# Nanobody variants against a RelE/StbE toxin

An arginine on a helix stood out at the binding site on the RelE/StbE replicon stabilization toxin from Pseudomonadota: the starting nanobody engaged it through packing, a hydrogen bond and a salt bridge.

Target sequence: MRVRIDTKAIKDMRAFPARIRAAILTKIDQYATDPAALANNVKSLQGSDLYRLRVGDYRVIFAVEDGEIRVMVVKRVRHRKEAYD

Starting nanobody: EVQLVESGGGVVQPGRSLRLSCAASGFTFSDYSMHWVRQAPGKGLEWIGNIDQVLLTKYNPSLKSLVTISRDDSTNTLYLQMNSLRAEDTAIYYCARDRDYLGYNSRGGFYFDSWGKGTLVTVSS

Binder CDR2 lay against this arginine, target R14, and nearby nonpolar side chains, while CDR3 reached the target's N-terminal strand. Numbering is sequential along each chain. All structures and binding changes were computed by a predictive model, and none was measured. Each variant was compared with the reference, the best design up to that point.

## 1. L55H + D100E

Binder L55 had rested against target R14, and binder D100 had formed a salt bridge with target R2. On this prediction, the mutations would make binding weaker. No reliable pose emerged to show whether the more polar histidine or the longer acid was responsible.

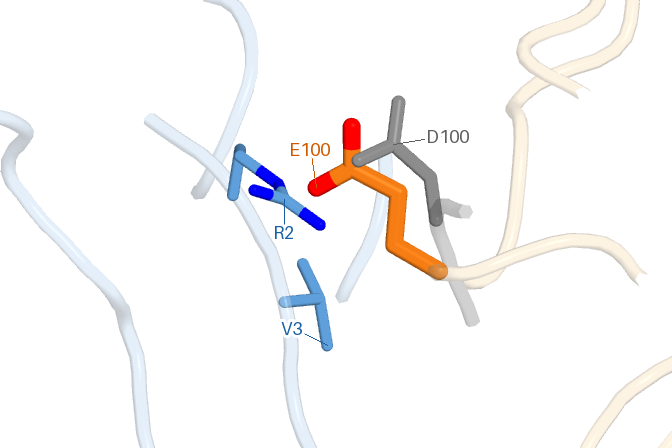
D100E, laid onto the reference pose, beside target R2 and V3, with the old side chain gray, the new one orange and target residues blue. Each close-up shows one of several predicted models, with close polar atoms joined by dashes; some don't hold up in repeat predictions, and the text doesn't count them.

## 2. Q53W + L55N

Binder Q53 had touched target I10 and made a backbone hydrogen bond to target R14, which binder L55 also contacted. When introduced together, the mutations severely impaired predicted binding. The new contacts were uncertain, but tryptophan may have crowded the helix while asparagine offered less nonpolar surface.

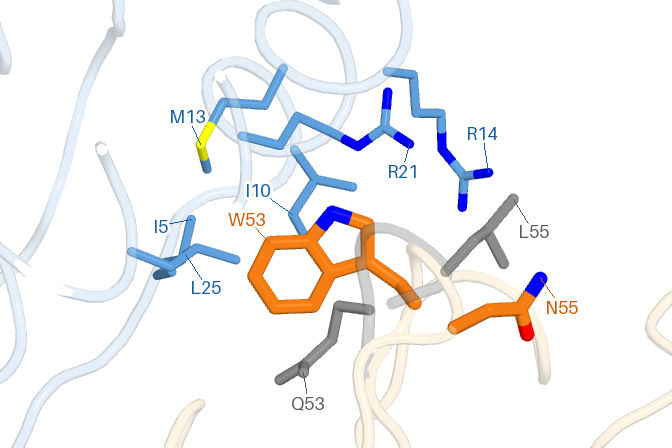
Q53W + L55N near target I10, M13, R14 and R21.

## 3. R99D + Y104S

Binder R99 had sat near the similarly charged target R2, while binder Y104 had contacted target D29 and hydrogen-bonded to T33. The pair was classed as affinity-reducing in the model. No dependable pose resulted; losing the aromatic ring perhaps outweighed any relief of charge repulsion.

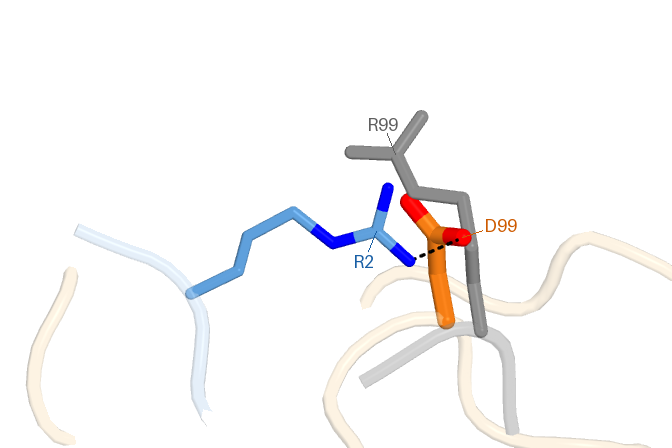
R99D beside target R2.

## 4. Q53W + L102V

Binder Q53 had met target I10 and R14, and binder L102 had leaned on target D29. As modelled, these mutations rendered the binder far less sticky toward the target. Its placement was unresolved. Both variants containing W53 fared badly, hinting at limited room there, although neither isolated it.

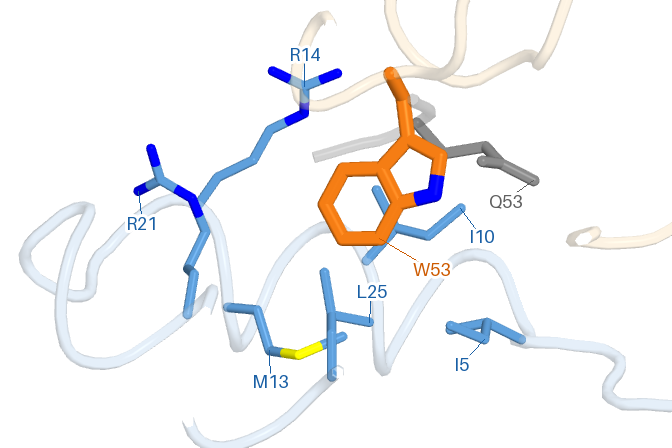
Q53W near target I10, M13 and R14.

## 5. D100G + Y101D

In CDR3, D100 had paired with target R2, and binder Y101 had covered target V3, I5 and L25. With these mutations, predicted binding got worse. Although no clear pose emerged, glycine could not keep the salt bridge, and aspartate probably suited the nonpolar patch poorly.

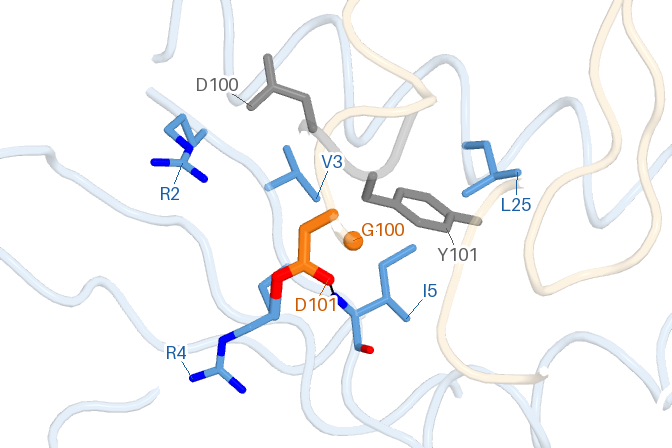
D100G + Y101D near target R2, V3, I5 and L25.

## 6. L55G + Y101P

Binder L55 had lain against target R14, and binder Y101 against target V3, I5 and L25. The prediction was that binding would be much weaker. The geometry remained uncertain, but removing large side chains from both loops plausibly cost packing.

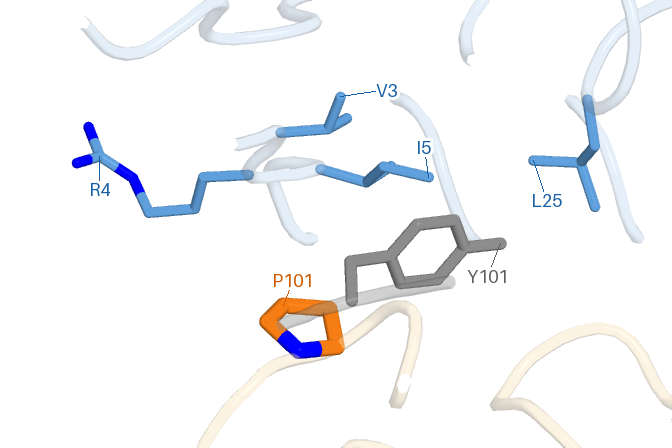
Y101P near target V3, R4, I5 and L25.

## 7. V54Q + L56Y

Binder V54 had nestled among target I10, M13, R21 and L25, with a backbone hydrogen bond to R21. Binder L56 had touched target A18, R21 and A22. Introducing both mutations greatly impaired modelled binding. No trustworthy pose was found; polar glutamine and bulky tyrosine may have fitted this largely nonpolar surface badly.

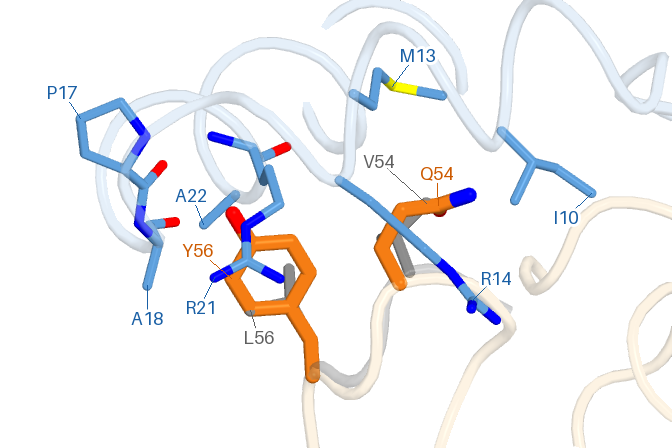
V54Q + L56Y, laid onto the reference pose, near target I10, M13, A18 and R21.

## 8. L56G + Y101L

Binder L56 had covered the target helix around A22, while binder Y101 had spanned target V3, I5 and L25. The computed verdict was strongly affinity-reducing. New contacts could not be assigned, but keeping position 101 hydrophobic was apparently insufficient when position 56 also lost its side chain.

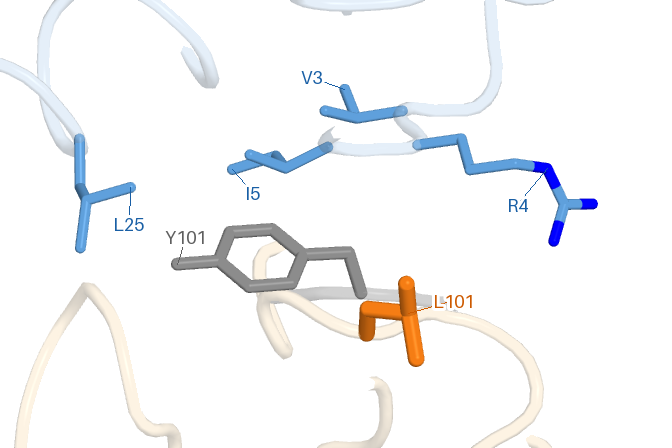
Y101L, laid onto the reference pose, near target V3, I5 and L25.

## 9. Q53N + Y101F

Binder Q53 had engaged target I10 and R14, and binder Y101 the patch around target I5. In the model, the pair left the binder much less sticky. Without a settled pose, contacts could not explain why removing just a methylene and a hydroxyl cost so much.

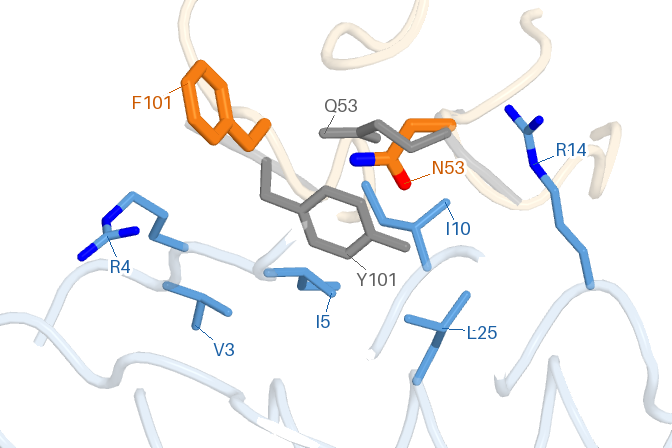
Q53N + Y101F near target V3, I5, I10 and R14.

## 10. D100N + Y101R

Binder D100 had offset the charge of target R2, beside the ring of binder Y101 on target V3 and I5. Here, predicted binding got far worse. The pose was indeterminate, but a more positive loop may have been repelled by target R2 and R4.

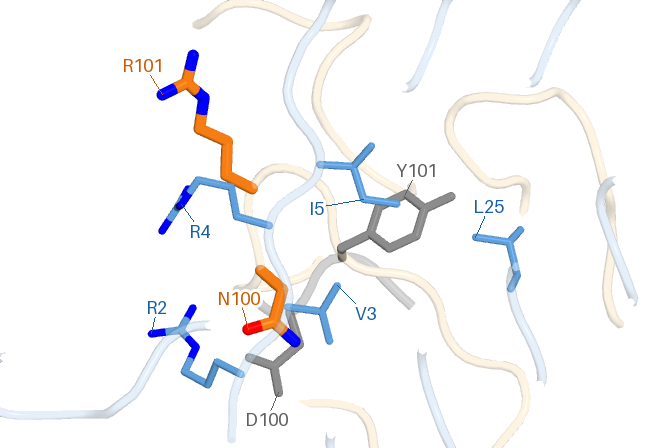
D100N + Y101R, laid onto the reference pose, near target R2, R4 and I5.

## 11. D52F + L56Y

Binder D52 had only grazed target L25, whereas binder L56 had rested on target A18, R21 and A22. On this prediction, the pair would weaken binding. Two added aromatic rings may have crowded CDR2, although no reliable structure confirmed this.

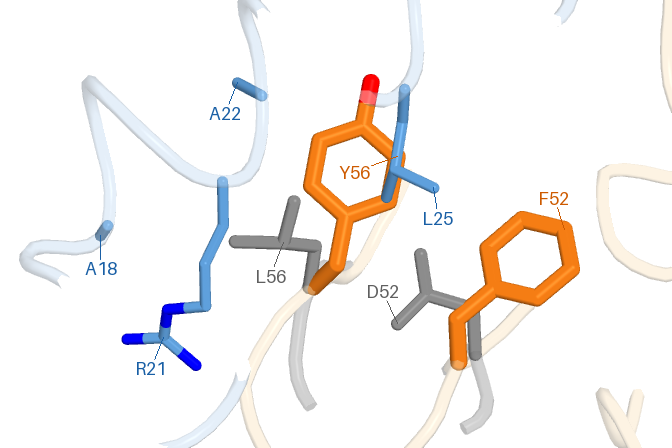
D52F + L56Y, laid onto the reference pose, near target A18, R21, A22 and L25.

## 12. L56Y + D100E

Binder L56 had contacted the helix around target R21, and binder D100 had bridged to target R2. Placed in this binder, the mutations impaired predicted binding. The arrangement was uncertain; either larger side chain might have disturbed a close fit. The starting design remained the reference.

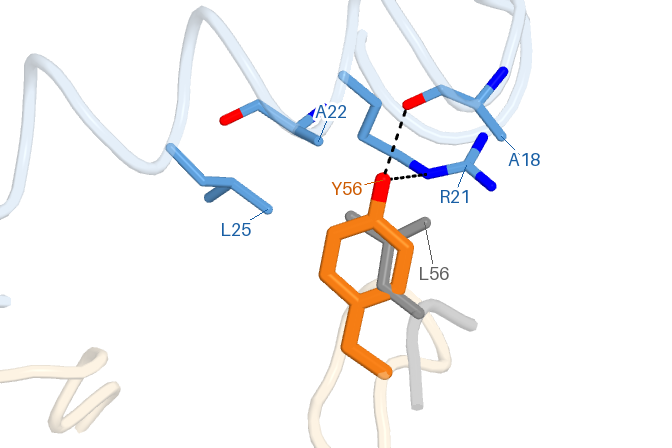
L56Y near target A18, R21, A22 and L25.

## 13. S30R + D52N

In CDR1, S30 had brushed target I10 and R14, and binder D52 had skimmed target L25. The pair was computed to be affinity-enhancing and was carried forward. Binder R30 lightly touched target T7, I10 and R14, binder N52 stayed marginal, and binder Y101 lost its packing on target I5 and L25. These contacts did not explain the gain.

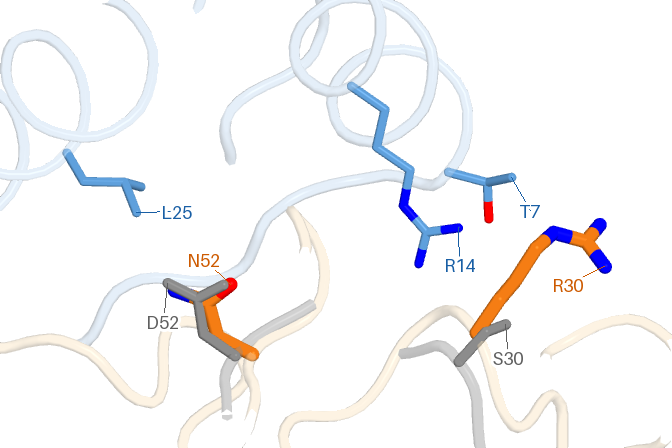
S30R + D52N near target T7, R14 and L25.

## 14. D31L + Y101P

In the new reference, binder D31 had hydrogen-bonded to target T7, and binder Y101 had lain against target R4. The mutations rendered the modelled binder far less sticky. No firm pose emerged, but leucine lacked a hydrogen-bonding side chain and proline may have distorted CDR3.

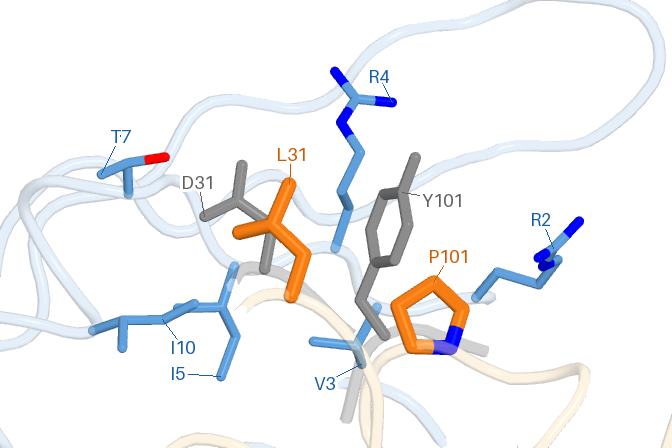
D31L + Y101P near target V3, R4, T7 and I10.

## 15. D98S + G108S

Neither D98 nor G108, both in CDR3, had contacted the target consistently. With this pair, predicted binding got better, and the variant became the reference.

Neither serine made steady contact, but binder R99 gained packing on target R4 and a hydrogen bond to the backbone of target I5. Binder Y101 formed a backbone-to-backbone hydrogen bond with target V3, while binder L56 and L102 lost packing on target A18 and V3, respectively. The mutations probably acted indirectly, settling CDR3 against the strand.

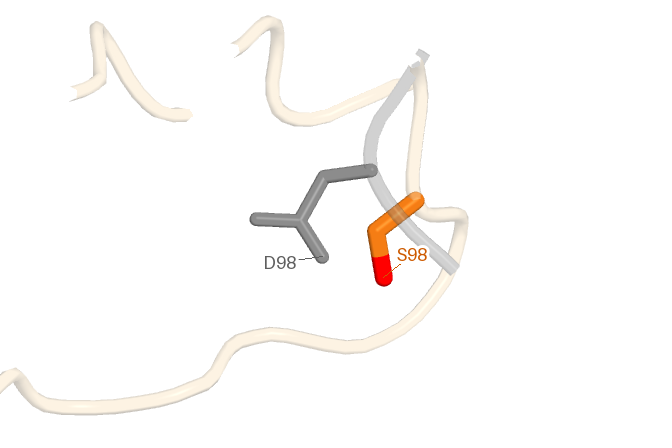
D98S, with no target residue close enough to draw.

## 16. D31E + L56Y

Binder D31 had hydrogen-bonded to target T7 and touched I10, while binder L56 had rested on target R21 and A22. According to the prediction, binding would become much weaker. Binder E31 kept the hydrogen bond but lost target I10, and binder Y56 shifted to target L25. The larger residues apparently could not reproduce the original packing.

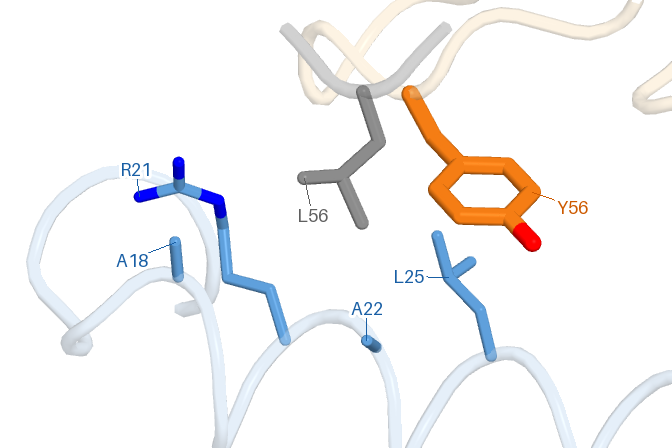
L56Y near target A18, R21, A22 and L25.

## 17. Q53N + Y101W

Binder Q53 had engaged target I10 and R14; binder Y101 had bonded to the target V3 backbone and covered V3, I5 and L25. Once introduced, the mutations sharply impaired predicted binding.

Binder N53 preserved the glutamine's contacts, but W101 lay on target R4 instead of the nonpolar patch. Binder R99 lost its hold on target R4 and I5 and approached the positive R2, from which binder Y111 withdrew. Disruption along the strand seemed the likelier cause, outweighing some added CDR2 packing.

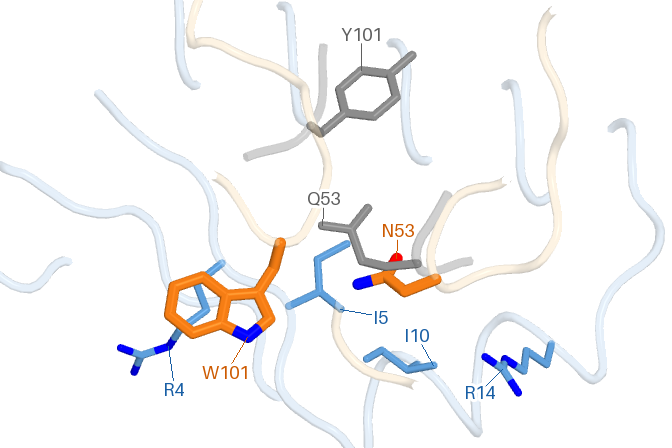
Q53N + Y101W near target R4, I5, I10 and R14, with the old binder laid onto the new pose.

## 18. G103L + G109K

In CDR3, G103 had scarcely reached target D29, and binder G109 had made no lasting contact. The model marked the pair as affinity-enhancing, and both mutations entered the reference. Binder L103 packed against target D29, while binder K109 found no steady partner. Added contact surface or a stiffer loop could have accounted for the gain.

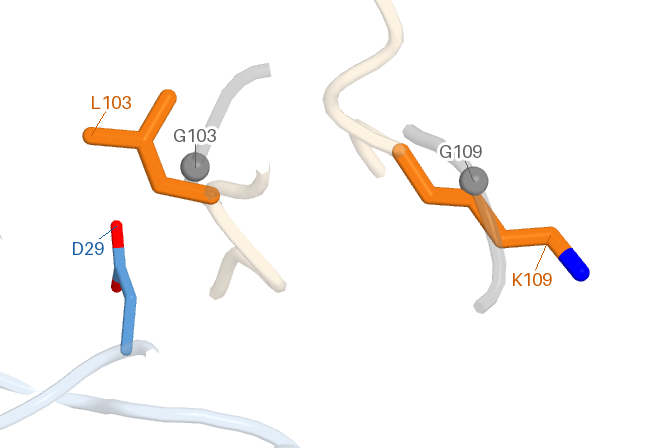
G103L + G109K with target D29.

## 19. S98D + L103G

These mutations restored two starting residues. Binder S98 had lacked a stable target partner, whereas L103 had leaned on target D29. With the reversions, predicted binding got worse, so the reference was retained. Neither restored residue made steady contact, and binder R30 and R99 lost packing on target R14 and R4, respectively. This suggested that S98, L103 or both had helped the binder.

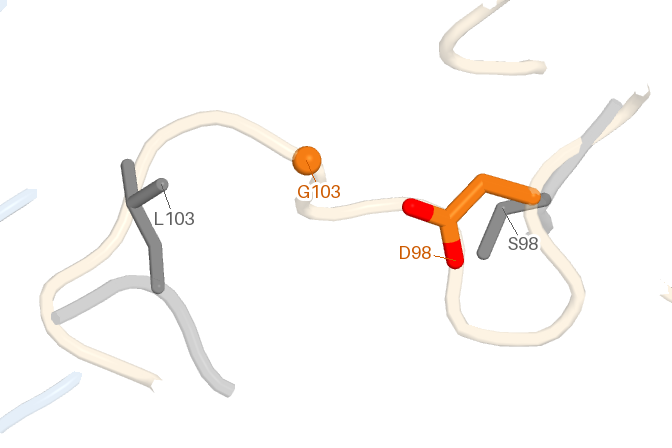
S98D + L103G, with the old binder laid onto the new pose and no target residue close enough to draw.

## The final design and the target's preferences

The best design was variant 18, carrying S30R + D52N + D98S + G103L + G108S + G109K. It was predicted to bind far better than the start, with a confidently modelled interface.

Final sequence: EVQLVESGGGVVQPGRSLRLSCAASGFTFRDYSMHWVRQAPGKGLEWIGNINQVLLTKYNPSLKSLVTISRDDSTNTLYLQMNSLRAEDTAIYYCARSRDYLLYNSRSKFYFDSWGKGTLVTVSS

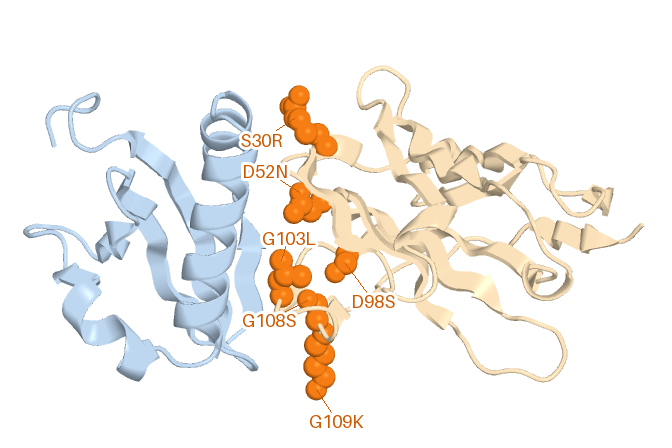
The final complex, with the target pale blue, the binder pale orange and side chains differing from the start as orange spheres.

Against the target helices, the predictions favored keeping binder Q53 and the aliphatic V54, L55 and L56 over target I10, M13, R14 and the surface from A18 to L25. Binder aspartates supplied the polar anchors: D31 for target T7, D73 for target R14, and D100 for target R2 and R4. Along the strand, binder Y101 combined packing on target V3 and I5 with a backbone hydrogen bond, while binder R99 and Y111 lay against the target arginines.

Predicted gains arose around this core, from binder R30 with N52, serines at 98 and 108, and a leucine reaching target D29 from position 103, together with binder K109. The predictions disfavored variants that put large aromatics in CDR2, stripped its nonpolar side chains, or replaced binder D31, D100 or Y101, even conservatively. Because mutations always came in pairs, each single-position preference remained an inference.